# A Nanobody Interface with the Redox Protein YtxJ

The site considered here on YtxJ, a bacillithiol system redox-active protein from Bacillales, poses a mixed chemical problem. Exposed tryptophan, valine and cysteine side chains lie among histidines, arginines and a lysine, so a binder must cover nonpolar surface while accommodating polar groups that would otherwise be hydrated. Structures are modelled throughout, and computation rather than measurement decides whether a mutation strengthens, weakens or maintains predicted binding.

Target sequence: MVMSKIETEEQFNELLKEDTFLLFKHSVTCPVSAEAFEQYERYILENEQLKTAYLAVQEARPLSNYVAETFDVKHQSPQAILFKSGKPAWNESHWRITYDSLSKAITE

Starting nanobody: QVQLQESGGGLVQAGGSLRLSCAASGTIVSEVDVGWYRQAPGKERELVAGITDGGKIDYADSVKSRFTISRDNAKNTVYLQMNSLKPEDTAVYYCAAFVYDPGDADYWGQGTQVTVSS

Structure prediction before any mutation:
Amino acid sequence: MVMSKIETEEQFNELLKEDTFLLFKHSVTCPVSAEAFEQYERYILENEQLKTAYLAVQEARPLSNYVAETFDVKHQSPQAILFKSGKPAWNESHWRITYDSLSKAITE
Amino acid sequence: QVQLQESGGGLVQAGGSLRLSCAASGTIVSEVDVGWYRQAPGKERELVAGITDGGKIDYADSVKSRFTISRDNAKNTVYLQMNSLKPEDTAVYYCAAFVYDPGDADYWGQGTQVTVSS
Repeated sequence: MVMSKIETEEQFNELLKEDTFLLFKHSVTCPVSAEAFEQYERYILENEQLKTAYLAVQEARPLSNYVAETFDVKHQSPQAILFKSGKPAWNESHWRITYDSLSKAITE
Repeated sequence: QVQLQESGGGLVQAGGSLRLSCAASGTIVSEVDVGWYRQAPGKERELVAGITDGGKIDYADSVKSRFTISRDNAKNTVYLQMNSLKPEDTAVYYCAAFVYDPGDADYWGQGTQVTVSS
């Protein structure tokens, strides 16, 4: 499992240098986020080459806000954001974060 | 304070119809994602239908073509029209709104019981 928990802009910006990078915004108090996180975990276990990280919104609010403001992606949690060449290419939230939606976004 | 109030549940015979309402206050239903979930005794809560702030709609496979989610922005209310009801639709139905400000919280109503007799 190649999933990192990040808290800082520095950590995020290093990962943003990758050709493809998947960020997951997790809400630690939200059952729907827990369900989405399980889908995300299942996907990354089966796709170990993917560069990915998650943040816990309640623990890393400044980083979460930085991402939304810098890339003009409306903040939500849970939220998955796919970056390609340092730019947002896809995002989804809540019940729409599934193994299948992640697979489709990453492979297509 | 975000508050959600479900109504419209009850007892209905198989093949019948019910319309559930989720009246919201403290948030605007067109600006957030809203979902209908259900939980039958001894089972995990599951998504039934959802509508995003952008108007995208999703249904669980078990209810496709029988249930319709909609919203009325003037009444700040989200509806679930349930047709061709089956005994396996028996559950407590919950409305949930996903509000990122403040605190990235999901808000839930208290639920409304739907019972479908054979």

Numbering runs sequentially along each chain rather than following an antibody scheme. All mutations are in the nanobody, and each variant is compared with its parent, the best design up to that point.

## 1. Positions 98, 104 and 106

Three CDR3 mutations, F to L at position 98, D to I at 104 and D to T at 106, come out far behind in the prediction. The parent's F98 lies against target V32, H94 and W95, while its D104 pairs with target R61. Both the ring and the charge disappear, but with no reliable model of the complex, neither loss can be singled out.

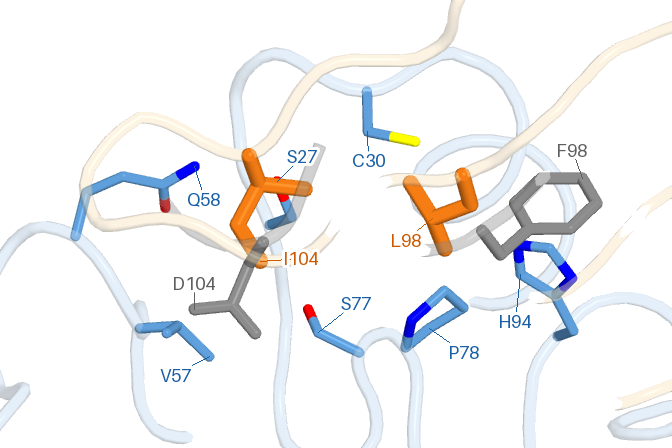
D to I at 104 and F to L at 98, with old side chains gray, new ones orange, and target residues, including V57, S77 and H94, blue. Dashes in these pictures mark polar contacts in a single prediction; the discussion ignores those that don't recur across predictions.

## 2. Positions 50 and 98

Combining G to K at position 50 with F to A at 98 is far inferior by the score. No dependable binding geometry emerges. Alanine probably leaves the ring's space unfilled, and lysine may crowd target W95, which the CDR2 glycine only grazes.

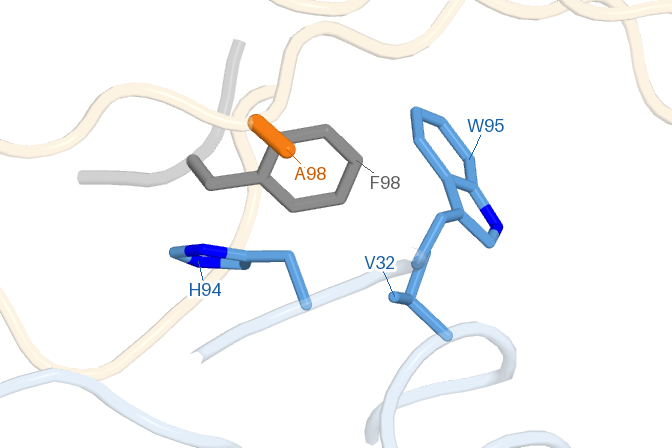
F to A at 98, beside target V32, H94 and W95.

## 3. Position 106

D to I at position 106 leaves the prediction about level, and the parent is retained. Isoleucine keeps the aspartate's contact with target C30 and reaches target V32, while binder D104 stops packing against target S77. The charge at 106 thus appears dispensable.

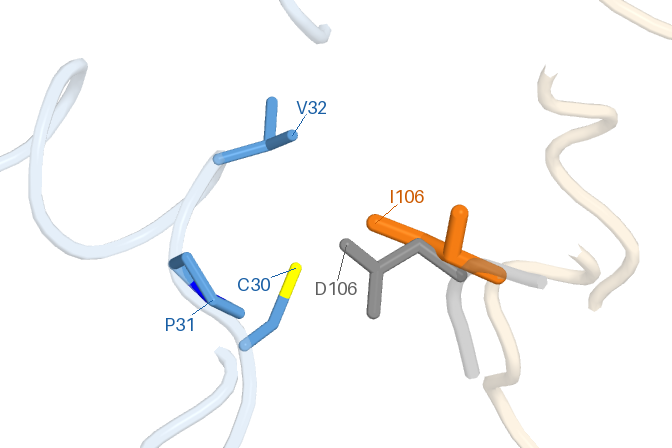
D to I at 106, beside target C30, P31 and V32.

## 4. Positions 98, 100 and 104

With F to N at position 98, Y to S at 100 and D to N at 104, the variant falls far behind in the prediction. It cannot be placed confidently. Two aromatic contacts, including that of binder Y100 with target K74 and H75, are removed together with a salt bridge.

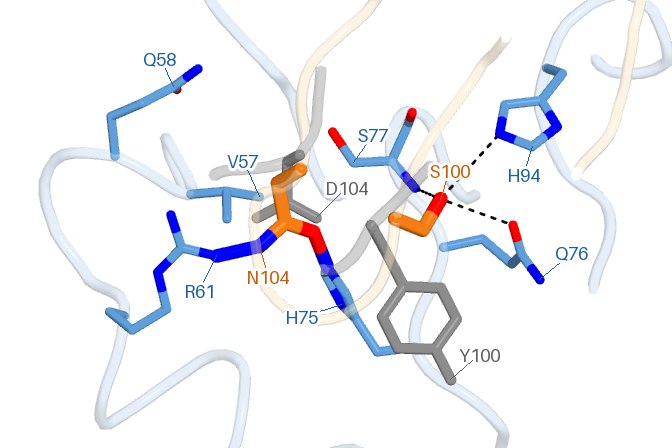
D to N at 104 and Y to S at 100, near target R61, H75 and S77.

## 5. Positions 50 and 104

G to L at position 50 with D to N at 104 is greatly inferior by the score. Binder F98 remains, yet no convincing complex forms. Crowding of target W95 or the loss of charge pairing with target R61 could be responsible.

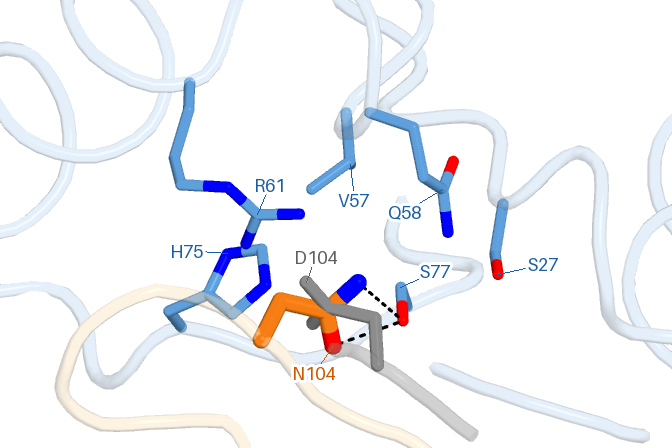
D to N at 104, near target V57, R61, H75 and S77.

## 6. Positions 33, 52 and 58

The prediction puts D to W at position 33, T to M at 52 and D to E at 58 far behind the parent. Binder D33 in CDR1 originally hydrogen-bonds to target H94, and binder D58 in CDR2 engages target W95 and R96. Larger side chains may not fit this network, though the variant's placement is too uncertain to tell.

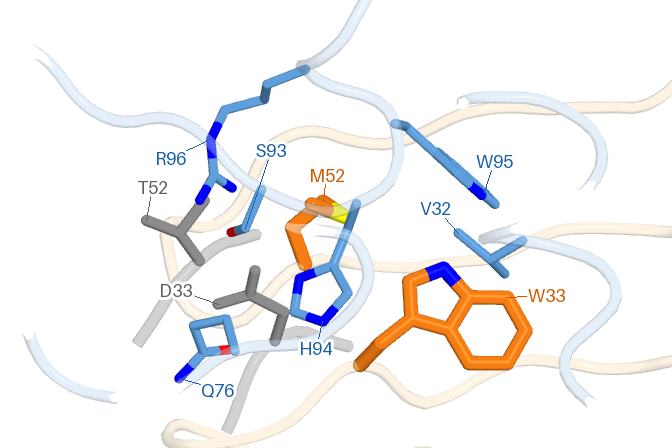
D to W at 33 and T to M at 52, near target H94, W95 and R96.

## 7. Positions 98 and 106

F to T at position 98 with D to E at 106 is inferior by the score. The longer glutamate hydrogen-bonds to the backbone of target V32 and S33, but threonine scarcely reaches target H94 and loses the ring's contacts with V32 and W95. The polar gains apparently fail to repay the lost packing.

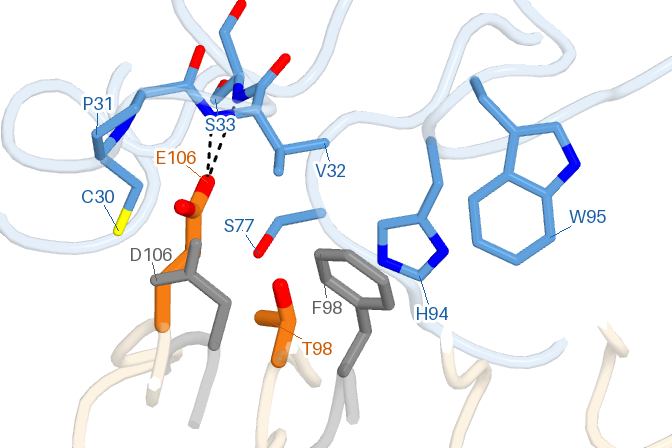
D to E at 106 and F to T at 98, near target V32, S33, H94 and W95.

## 8. Positions 100 and 104

Y to R at position 100 with D to K at 104 comes out ahead in the prediction and becomes the parent. Arginine still rests against target K74 and H75, despite the nearby like charge, while lysine gives up the aspartate's bonds and finds no stable partner. Elsewhere, binder Y37 now meets target V32, and binder P102 meets target R61. These contacts do not readily explain the gain.

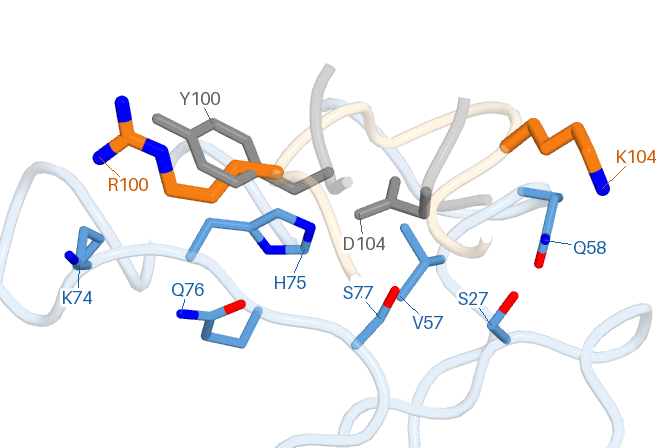
D to K at 104 and Y to R at 100, near target K74, H75 and S77.

## 9. Position 100

R to S at position 100 is superior by the score and is carried forward. Serine trades the arginine's packing for a hydrogen bond to the backbone of target H75. It also removes a positive charge beside target K74, plausibly relieving repulsion.

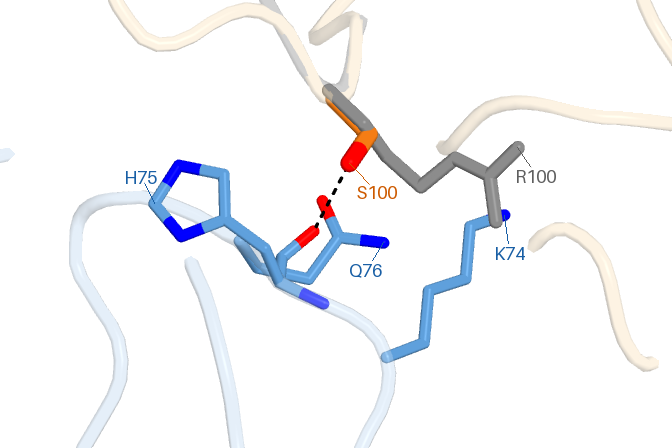
R to S at 100, beside target K74, H75 and Q76.

## 10. Position 103

G to E at position 103 drops the design far behind in the prediction. The glycine only skims target Q58 and R61, and its replacement yields no trustworthy complex. Although an acid might seem suited to that arginine, the loop probably needs glycine's small size or backbone freedom.

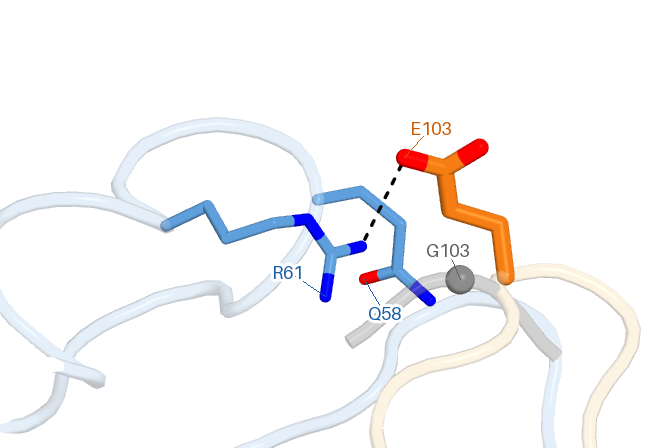
G to E at 103, beside target Q58 and R61.

## 11. Positions 33, 52 and 101

A variant carrying D to Y at position 33, T to I at 52 and D to S at 101 is far inferior by the score. Its binding mode is unresolved. The parent's T52 and D101 make only marginal contact, so suspicion falls on the bulky tyrosine beside target H94 and W95, although its effect is not isolated.

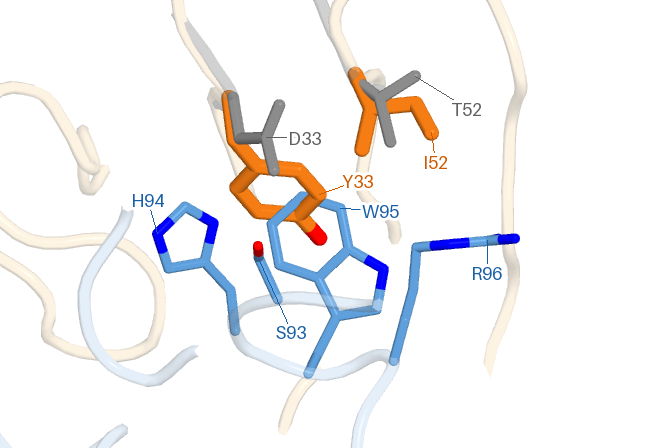
D to Y at 33 and T to I at 52, overlaid on the parent's pose near target H94, W95 and R96.

## 12. Positions 35, 58 and 101

Together, G to P at position 35, D to H at 58 and D to E at 101 come out far behind in the prediction. No credible placement results. Histidine removes the carboxylate that bonds to target W95 and R96, while proline may distort the nanobody's own strand.

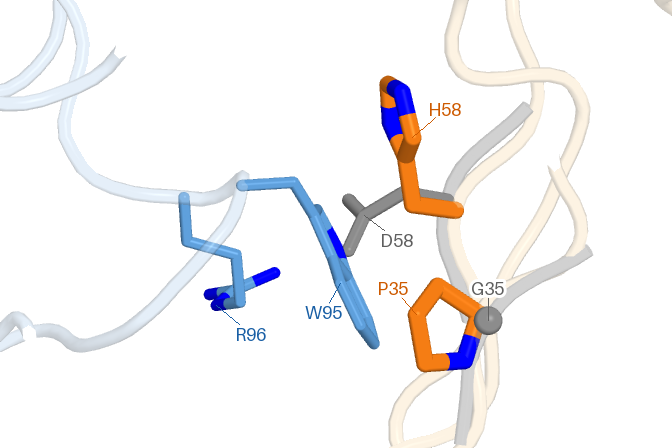
D to H at 58 and G to P at 35, overlaid on the parent's pose near target W95 and R96.

## 13. Positions 31, 102 and 105

E to D at position 31, P to D at 102 and A to D at 105 prove superior by the score, and all three enter the parent. Where alanine hardly reaches target S77, D105 lies against it, forms a salt bridge with target R61 and hydrogen-bonds to target H75. The backbone of binder G103 also bonds to that arginine, although binder S100 loses its hydrogen bond. Position 31 keeps its backbone bond to target K74 and position 102 has no lasting contact, making D105 the likeliest, though unproven, contributor.

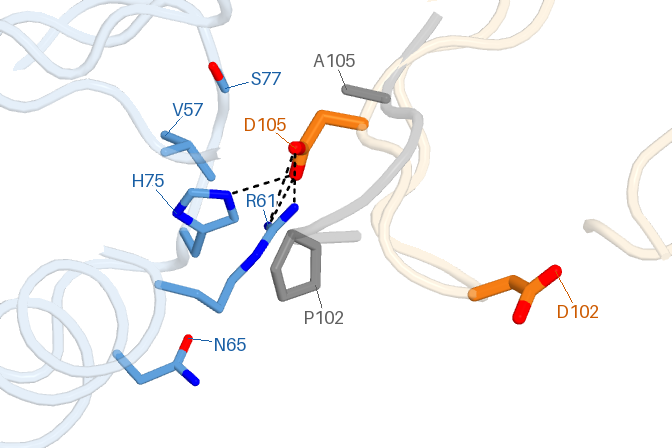
A to D at 105 and P to D at 102, near target R61, H75 and S77.

## 14. Position 104

The reversion of K to D at position 104 lands far behind in the prediction. Unlike the largely disengaged lysine, aspartate bonds to target R61, H75 and S77. However, binder D105 loses its bonds to the first two, and binder G103 loses its backbone bond. The neighbouring acids seem to compete for one site.

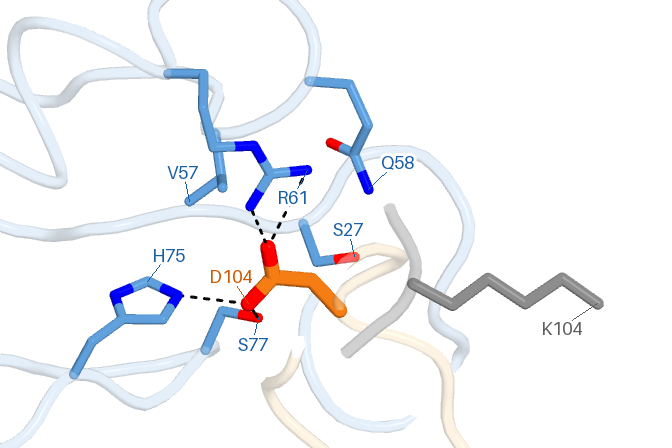
K to D at 104, near target S27, R61, H75 and S77.

## 15. Position 56

K to R at position 56 roughly ties with the parent by the score and is not adopted. The CDR2 lysine makes little contact, whereas arginine forms a salt bridge with target E92 and lies against target R96. Attraction and repulsion may cancel.

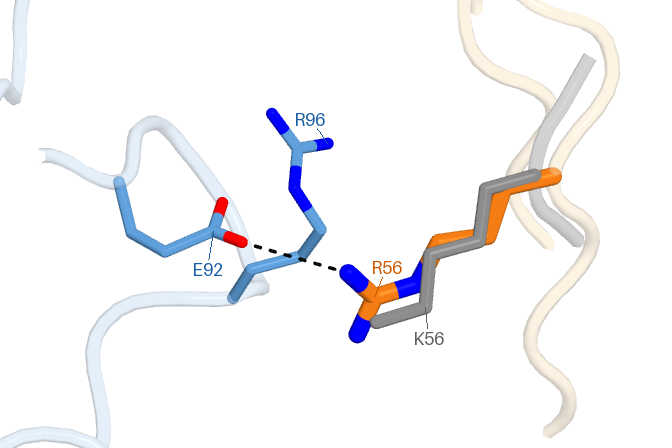
K to R at 56, beside target E92 and R96.

## 16. Positions 56, 104 and 106

K to R at position 56, K to D at 104 and D to A at 106 give a variant inferior by the score. Binder R56 and D104 pair with target E92 and R61 respectively, but alanine nearly loses touch with target C30. The nanobody also shifts, and its D31 and D53 release target K74, which may contribute to the decline.

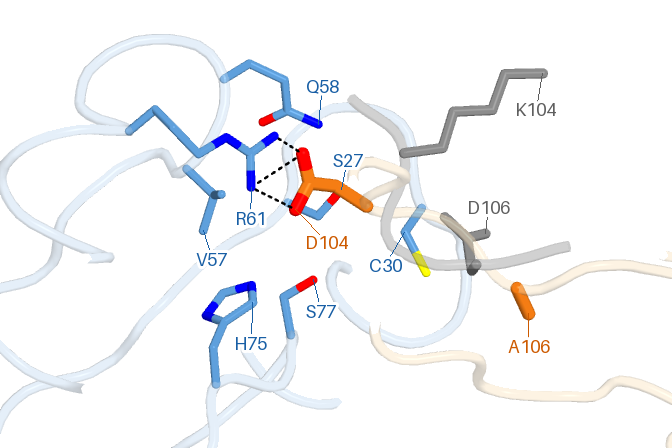
K to D at 104 and D to A at 106, near target C30, V57 and R61.

## 17. Positions 56 and 104

K to R at position 56 with K to D at 104 comes out far behind in the prediction. Binder D104 again takes target R61 from binder G103 and D105. Since the arginine alone is neutral and the aspartate alone is very costly, the penalty most likely belongs to position 104.

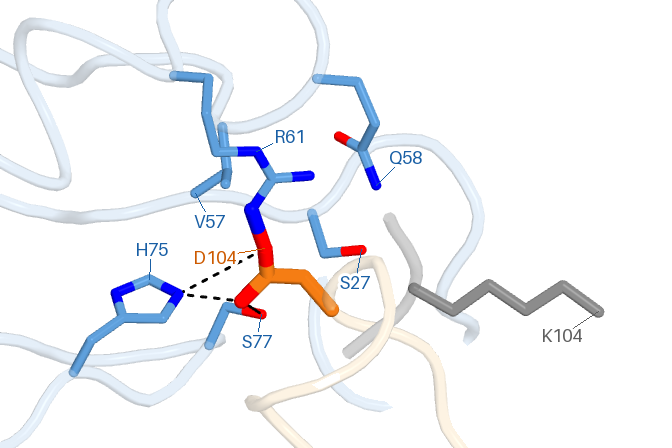
K to D at 104, near target V57, R61, H75 and S77.

## What the predictions favor

Variant 13 is the best design overall, far ahead of the starting nanobody in the prediction and with a confidently modelled interface. It differs from the start by D31, S100, D102, K104 and D105.

Final sequence: QVQLQESGGGLVQAGGSLRLSCAASGTIVSDVDVGWYRQAPGKERELVAGITDGGKIDYADSVKSRFTISRDNAKNTVYLQMNSLKPEDTAVYYCAAFVSDDGKDDYWGQGTQVTVSS

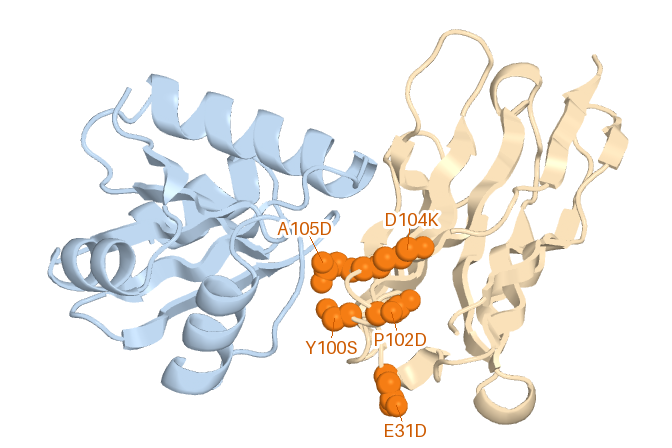
The final complex, with the target pale blue, the binder pale orange and side chains that differ from the start as orange spheres.

The predictions favor an aromatic ring at binder position 98 against target V32, H94 and W95, supported by framework L47, Y37 and W108. Every variant lacking F98 falls behind, although each carries other mutations. Around this core, short acids suit the target's polar groups: binder D33 meets target H94 and R96, binder D53 meets target K74, binder D58 meets target W95, and binder D105 meets target R61 and H75.

Within CDR3, the predictions prefer serine to arginine at 100, glycine to glutamate at 103, and lysine to aspartate at 104 when D105 is present. Arginine at 56 and isoleucine at 106 are tolerated without gain. Bulk at 33 or 50 appears unfavorable, though only combined mutations support this. An additional acid is best avoided where its salt bridge would displace the bonds of its neighbours.